# Side-chain swaps in an antibody Fv against a DUF4325 protein

The target was a DUF4325 domain-containing protein from Bacteroidota, possibly a single domain of it. Its site consisted mainly of loops, with adjoining helical residues.

Target sequence: MIHLKVKDVIGTNLAVSTENGEKVYKEIEKNLNQGETVILDFYDISLIITAFLNAAIGSLFRDQKYTTKFLNENVLLKNIDSSDTQLFIEVINRAKEYFANKDFIDKNNQDSIYGKD

Starting Fv: VH: DVQLQESGPSLVKPSQTLSLTCSVTGDSITDGLWSWIRKFPGNRLEYMGYVIEGGVTGYNPSLKSRISITRDTSKNQYYLDLNSVTTEDTATYYCANFAKNYWGQGTLVTVSA VL: DIVLTQSPATLSVTPGNSVSLSCRASQSIRTNLHWYQQKSHESPRLLIKFASTLESGIPSRFSGSGSGTDFTLSINSVETEDFGMYFCQQFFNKLATFGGGTKLEIK

Predicted complex (target, then binder):
Amino acid sequence: MIHLKVKDVIGTNLAVSTENGEKVYKEIEKNLNQGETVILDFYDISLIITAFLNAAIGSLFRDQKYTTKFLNENVLLKNIDSSDTQLFIEVINRAKEYFANKDFIDKNNQDSIYGKD
Amino acid sequence: DVQLQESGPSLVKPSQTLSLTCSVTGDSITDGLWSWIRKFPGNRLEYMGYVIEGGVTGYNPSLKSRISITRDTSKNQYYLDLNSVTTEDTATYYCANFAKNYWGQGTLVTVSA
Amino acid sequence: DIVLTQSPATLSVTPGNSVSLSCRASQSIRTNLHWYQQKSHESPRLLIKFASTLESGIPSRFSGSGSGTDFTLSINSVETEDFGMYFCQQFFNKLATFGGGTKLEIK
Repeated sequence: MIHLKVKDVIGTNLAVSTENGEKVYKEIEKNLNQGETVILDFYDISLIITAFLNAAIGSLFRDQKYTTKFLNENVLLKNIDSSDTQLFIEVINRAKEYFANKDFIDKNNQDSIYGKD
Repeated sequence: DVQLQESGPSLVKPSQTLSLTCSVTGDSITDGLWSWIRKFPGNRLEYMGYVIEGGVTGYNPSLKSRISITRDTSKNQYYLDLNSVTTEDTATYYCANFAKNYWGQGTLVTVSA
Repeated sequence: DIVLTQSPATLSVTPGNSVSLSCRASQSIRTNLHWYQQKSHESPRLLIKFASTLESGIPSRFSGSGSGTDFTLSINSVETEDFGMYFCQQFFNKLATFGGGTKLEIK
């Protein structure tokens, strides 16, 4: 089990860029690939925005490398301020919905092109 | 060396819009949190708001109906617009980035008839 | 909204003496409290970040302490260049705010 402090990973208390979100994503992926459970700790993060969370966490769901069950069990979120809880929920749900719809969209395009039946 | 420089009119009439530019040289505004602060006569500082990636903003609630902060990354500039000014908006205005400890020199704006 | 209350409003001191300035937050901000100095006609100058970390280039006679709601800036052996305004500032959640300031003046 690996404890990742977001503040330490990104070198700032401001989680406000896609670039810093990608740094967090890479650290999570690295440790998951080594068989570790990750504690992602938001202690002392002053501001979090959608772009950061999409890059850091939303990307884990969009990668198709991991099931939702696996991520829920192996990426544990800690010290999220109560004012940010809904933001996390919305980002994760959007990432799951986009991912769930991707194969449906691709199948419909194939059927439209080739006249399925 | 990084430099933040405020520019704009030094005198604005009541009810008009106060518009300022912060020009940044030596670093990019693409990342980070870019702020406006003002100092009133009597030396009180007021945080006005910020702009970040994607044009996302956060504003002081006392100014929320009147303030707009925008950016142009191609010019490496960000802007303050304060609508419907009164004499109470007379202050020295600073642009800043707290995390990097960048501050402009400040520009005095007087609101007077 | 996090309100920072600084005291005293004015502090008169003879150079060579030591002083302490207080900043109190309306709720816990842990150690997310920063101290600035502002002299006449100058931009704010960062002295202390995160309650106790001295900014590079700041004289060691400045120090900061506190956590939660109560914070102190200390100046050991005040020098003539230290006179001016002192502000605490937080950016713990959502938006920054400043304290009302303490004026440090010659006695």

The site centred on target G11–E19 and Y43–A51, with K7, S83 and D84 also involved. Binder residues are marked VH or VL, and numbering runs sequentially along each chain. All structures and binding outcomes were computed from modelled interfaces, and none was measured.

## 1. CDR-H1, L1 and L3

For the VH G32→L / VL R30→E / VL N32→D / VL F91→P variant, predicted binding strength fell sharply. No reliable complex emerged. In the parent sequence, VL R30 formed a salt bridge with target D44 and VL N32 hydrogen-bonded to it, so acids at both positions plausibly repelled that carboxylate.

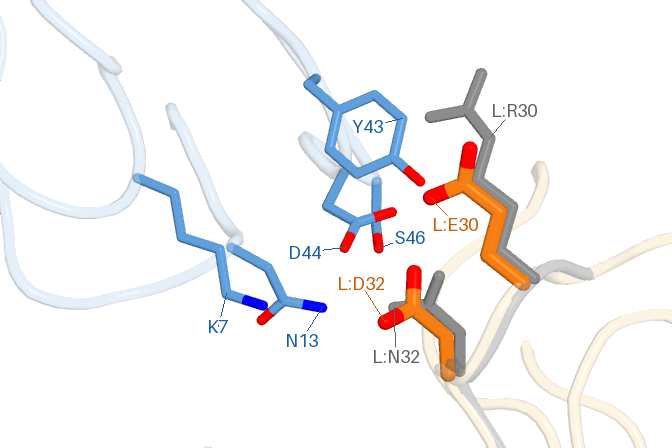
VL N32→D / VL R30→E overlaid on the parent pose near target Y43 and D44, with old side chains gray, new ones orange and target residues blue. These views use one predicted model apiece and draw its polar contacts as dashes; some don't hold up in repeat predictions, and the text doesn't count them.

## 2. CDR-H1 and L3

Predicted binding after VH G32→K / VL K94→N was much weaker, and the pose was uncertain. VH G32 had grazed target V16, where lysine may have been hard to accommodate. VL K94 had bonded to target S46 backbone to backbone, which asparagine could also do.

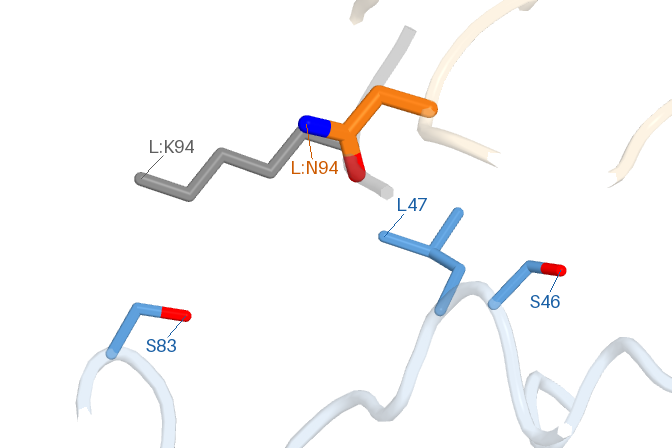
VL K94→N with target S46, L47 and S83.

## 3. CDR-H1, H2 and L3

When VH L33→S / VH I52→P / VH E53→P / VL N93→Q was introduced, the modelled complex was far weaker and could not be placed reliably. VH L33 had packed against target L14, VH I52 against V16 and I49, and VH E53 had hydrogen-bonded to T18. Consecutive prolines may have distorted CDR-H2.

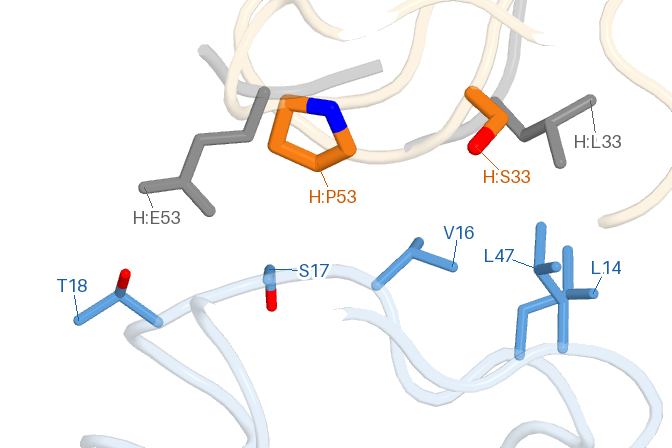
VH E53→P / VH L33→S overlaid on the parent pose near target L14, V16 and T18.

## 4. CDR-H1, H2 and L3

The predicted binding outlook for VH L33→A / VH V56→R / VL N93→T was positive, and this design became the parent sequence. VH A33 rested on target V16, whereas leucine had met L14. VH R56 brushed target I49, and VL T93 formed a backbone hydrogen bond to S46. VH D31 lost an unfavorable approach to target E19 and bonded to T18, while VH G32 paired with the V16 backbone. The smaller alanine may have let CDR-H1 settle closer.

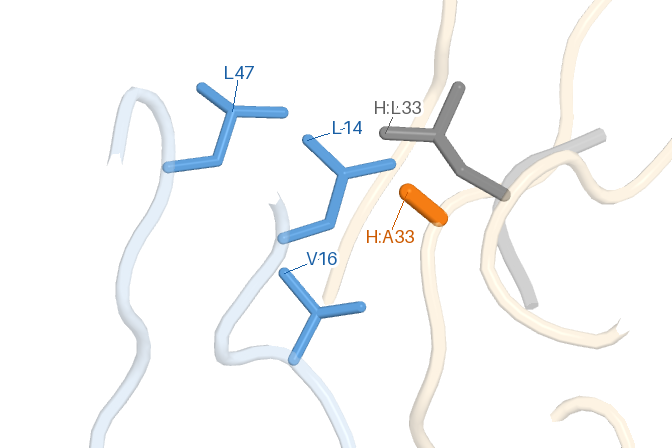
VH L33→A with target L14, V16 and L47.

## 5. CDR-H1 and H2

Computed binding after VH D31→N / VH A33→R / VH Y50→F was greatly reduced, with no dependable pose. Arginine put a long, charged chain where alanine had met nonpolar target V16. The other swaps altered the partners of target T18 and L47.

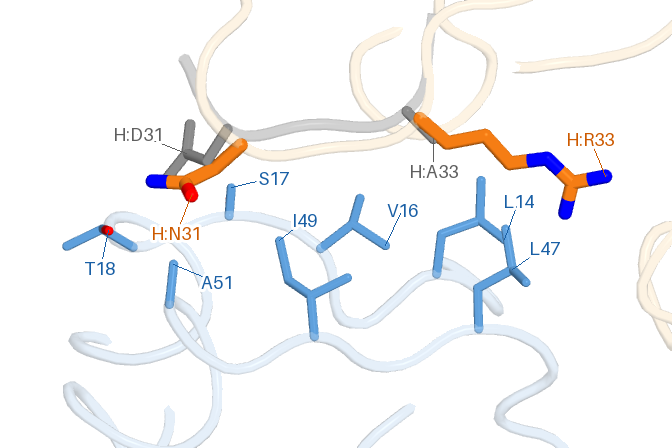
VH D31→N / VH A33→R overlaid on the parent pose near target V16, S17 and T18.

## 6. CDR-H1, H2 and L2

For the VH G32→M / VH Y50→L / VH E53→Y / VL F50→L variant, expected binding strength dropped steeply, and docking was unresolved. VH E53 had hydrogen-bonded to target T50 and A51, and VL F50 had covered K7 and G11–N13. Losing that carboxylate and ring were both plausible costs.

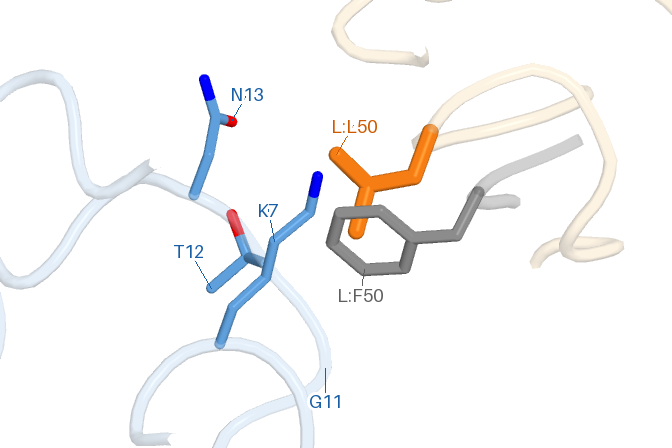
VL F50→L with target K7 and G11–N13.

## 7. CDR-H2 and L3

Binding after VH R56→V / VL T93→N was predicted to be much weaker, without a trustworthy pose. These reversions left VH L33→A as the only change from the start, so alanine alone did not reproduce design 4. One or both reverted residues evidently mattered, despite their modest contacts with target I49 and S46.

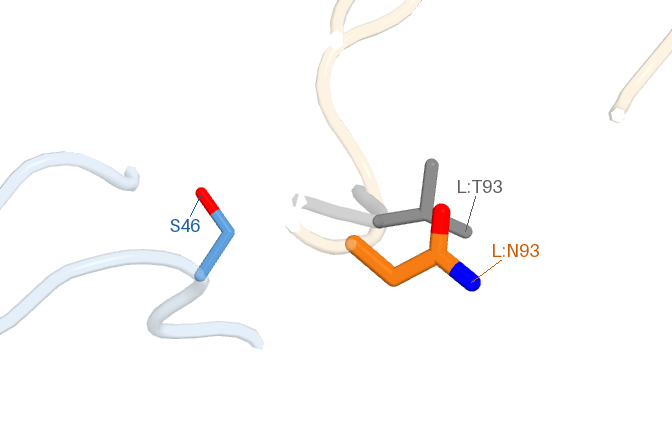
VL T93→N with target S46.

## 8. CDR-H3 and L3

When VH F98→L / VL T93→G was introduced, the predicted complex was much weaker and its geometry uncertain. VH F98 had only skimmed target L14. Glycine may have loosened the backbone through which VL T93 bonded to target S46.

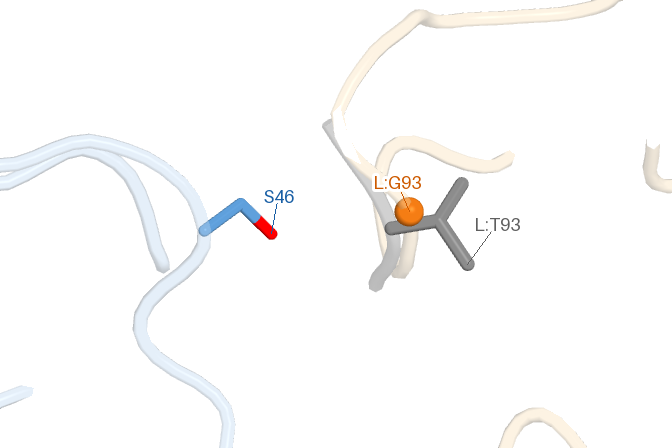
VL T93→G with target S46.

## 9. CDR-L1, L2 and L3

The computed outlook for VL N32→H / VL F50→R / VL F91→L was strongly negative, and no convincing complex formed. VL N32 had hydrogen-bonded to target N13 and D44, and VL F91 had packed against L14 and L47. Arginine replaced a ring lying against target K7, possibly adding repulsion.

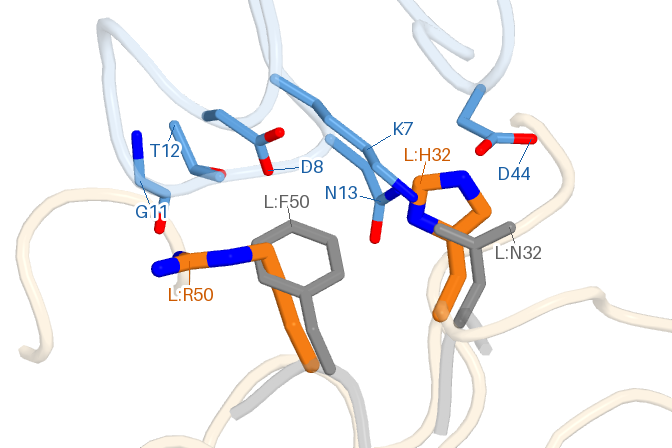
VL N32→H / VL F50→R overlaid on the parent pose near target K7, N13 and D44.

## 10. CDR-H1, L1 and L3

Predicted binding after VH G32→S / VL R30→F / VL K94→Q was heavily reduced, leaving the pose in doubt. VL R30 had sat near like-charged target K7, but also packed against Y43 and paired with D44. Phenylalanine could not supply that salt bridge.

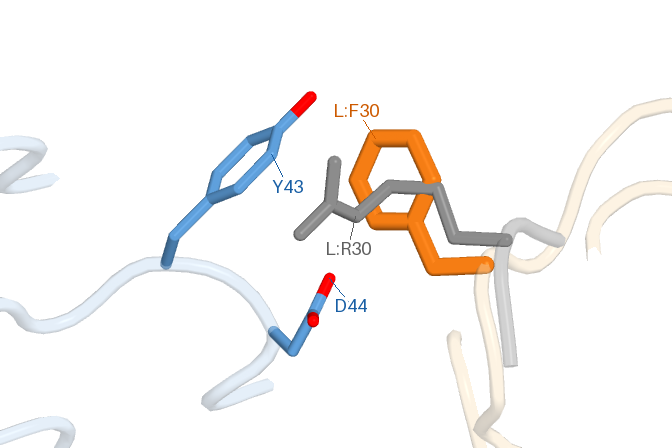
VL R30→F overlaid on the parent pose near target Y43 and D44.

## 11. CDR-H3 and L1

For the VH A99→G / VL R30→Y variant, modelled binding strength fell greatly, with no settled placement. Glycine removed the methyl group that had met target T12 and L14, and tyrosine removed the charge facing D44.

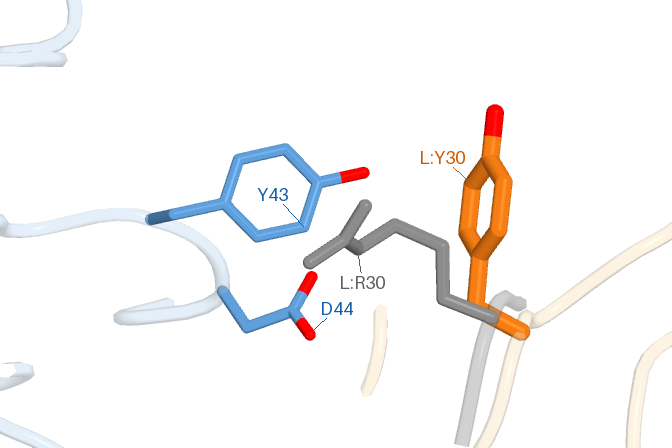
VL R30→Y with target Y43 and D44.

## 12. CDR-H2, H3, L2 and L3

Predicted binding after VH G58→L / VH N101→D / VL E55→H / VL F92→K was stronger, making this the parent sequence. The first three positions made no lasting target contact before or after. VL F92 had packed against target D44, whereas lysine only brushed N13 and S46. Elsewhere, contacts were both gained and lost, and they did not explain the improvement.

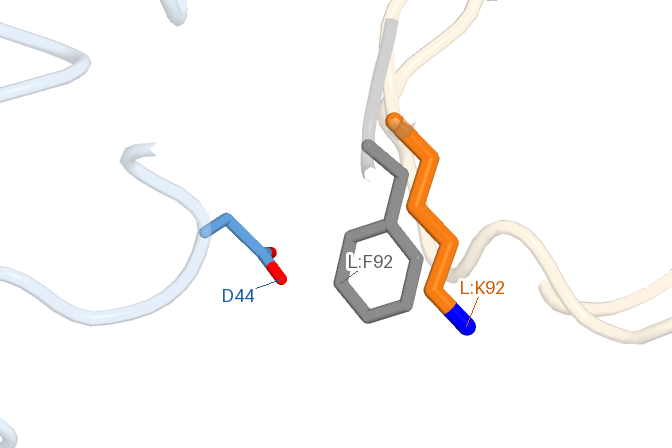
VL F92→K with target D44.

## 13. CDR-H2 and L3

When VH R56→K / VL F91→L was introduced, the modelled complex was tighter, and both swaps were kept. VH K56 gave up arginine's faint contact with target I49. VL L91 still packed against target N13, but its backbone bond moved from N13 to S46. VH A33 and VH I52 gained packing on target V16 and L47, and VH D31 left like-charged E19, suggesting better seating. VL F91→L had also appeared in design 9, so its context mattered.

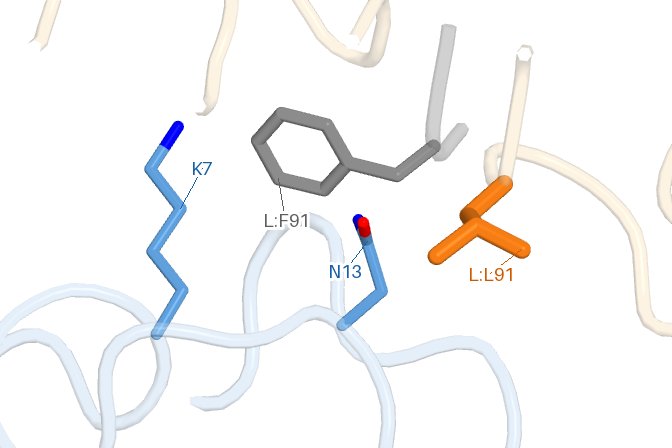
VL F91→L with target K7 and N13.

## 14. CDR-H1, H2, L1 and L2

The predicted outlook for VH G32→I / VH E53→Y / VL R30→K / VL F50→Y was markedly negative, with no credible pose. Both VL swaps were conservative. Tyrosine removed the VH carboxylate bonded to target T50 and A51, and branched isoleucine may have strained the backbone pairing with V16.

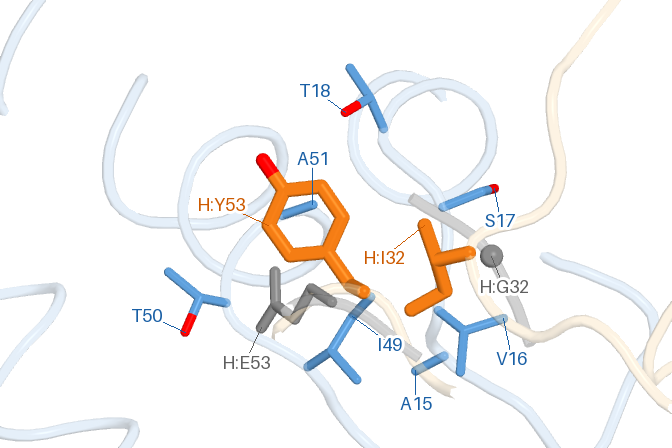
VH E53→Y / VH G32→I overlaid on the parent pose near target V16, T50 and A51.

## 15. CDR-H2 and L2

Computed binding after VH E53→V / VL F50→L was greatly reduced. Valine still packed against target I49 but lost the hydrogen bonds to T50 and A51. Leucine reached target K7 but no longer covered G11–N13. VH packing on target V16 and L47 also disappeared. The smaller aliphatic side chains apparently left both surfaces poorly matched.

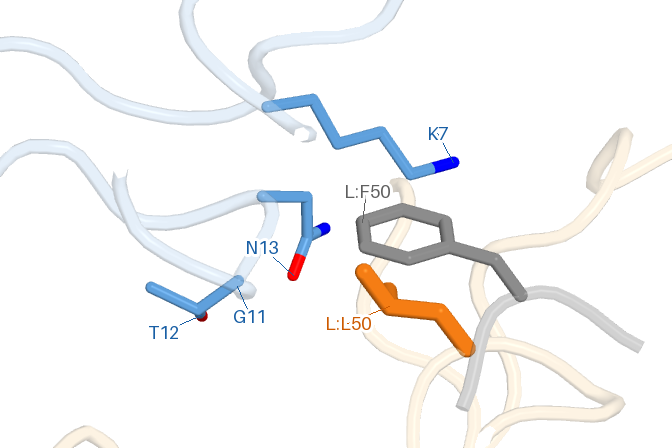
VL F50→L with target K7 and G11–N13.

## 16. CDR-H1 and L3

For the VH A33→L / VL K92→Y / VL T93→G variant, predicted binding strength declined sharply. Leucine only grazed target L14, V16 and L47, where alanine had packed against V16. VL Y92 gained a backbone bond to target S46, while VL G93 lost contact. VH Y50 and VH I52 lost packing in the target L47/I49 patch, suggesting that leucine propped VH away.

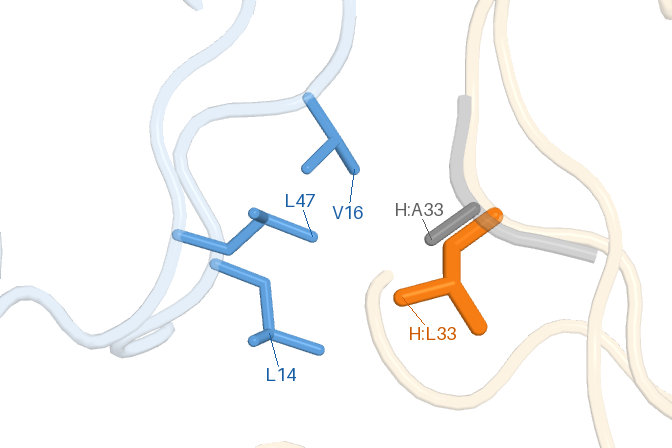
VH A33→L with target L14, V16 and L47.

## 17. CDR-H1 and L3

Binding after VH G32→N / VL L91→W was predicted to be stronger, and both swaps were retained. Asparagine kept the backbone pairing with target V16 and added packing there, so glycine was not essential. Tryptophan packed against target L14 and S46 instead of N13, keeping the S46 backbone bond. VL T31 and VL N32 gained hydrogen bonds to target D44, perhaps because the larger ring reseated VL.

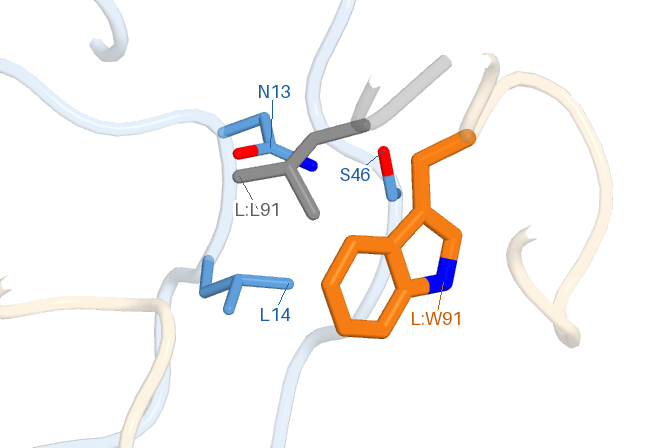
VL L91→W with target N13, L14 and S46.

## Final design and target preferences

Design 17 was the best overall, combining swaps from designs 4, 12, 13 and 17. Its interface was modelled confidently, and its predicted binding far exceeded that of the starting Fv.

Final Fv: VH: DVQLQESGPSLVKPSQTLSLTCSVTGDSITDNAWSWIRKFPGNRLEYMGYVIEGGKTLYNPSLKSRISITRDTSKNQYYLDLNSVTTEDTATYYCANFAKDYWGQGTLVTVSA VL: DIVLTQSPATLSVTPGNSVSLSCRASQSIRTNLHWYQQKSHESPRLLIKFASTLHSGIPSRFSGSGSGTDFTLSINSVETEDFGMYFCQQWKTKLATFGGGTKLEIK

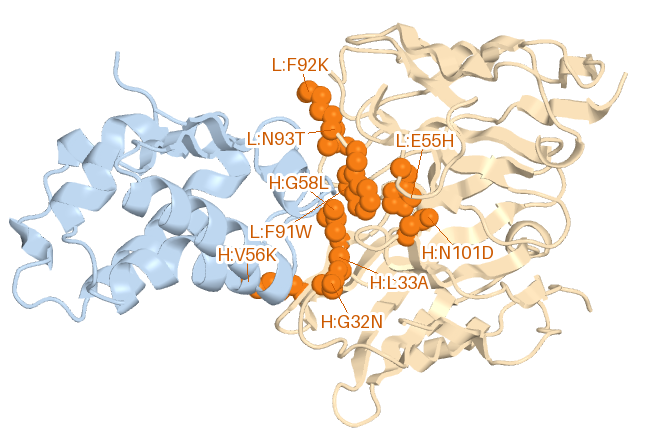
The final complex, with target pale blue, binder pale orange and side chains changed from the start as orange spheres.

Because swaps came in groups, individual preferences remained inferences. The predictions favored hydrogen-bond acceptors at VH D31 and VH E53, facing target T18 and T50/A51. Around target D44 they favored a cation and neutral polar partners: VL R30, T31 and N32. VL K94 added a salt bridge to target D84.

For packing, they favored aromatic VL F50 over target K7, T12 and N13, with VL W91 and VH A99 against L14. VH Y50 and VH I52 covered target L47 and I49. Near target V16, the preferred arrangement was backbone pairing through VH N32 beside a small VH A33.

The predictions argued against acids facing target D44, bulk at VH 33, prolines in CDR-H2 and glycine at VL 93. Every design that replaced VH E53, VL R30 or VL F50 was predicted to bind far more weakly.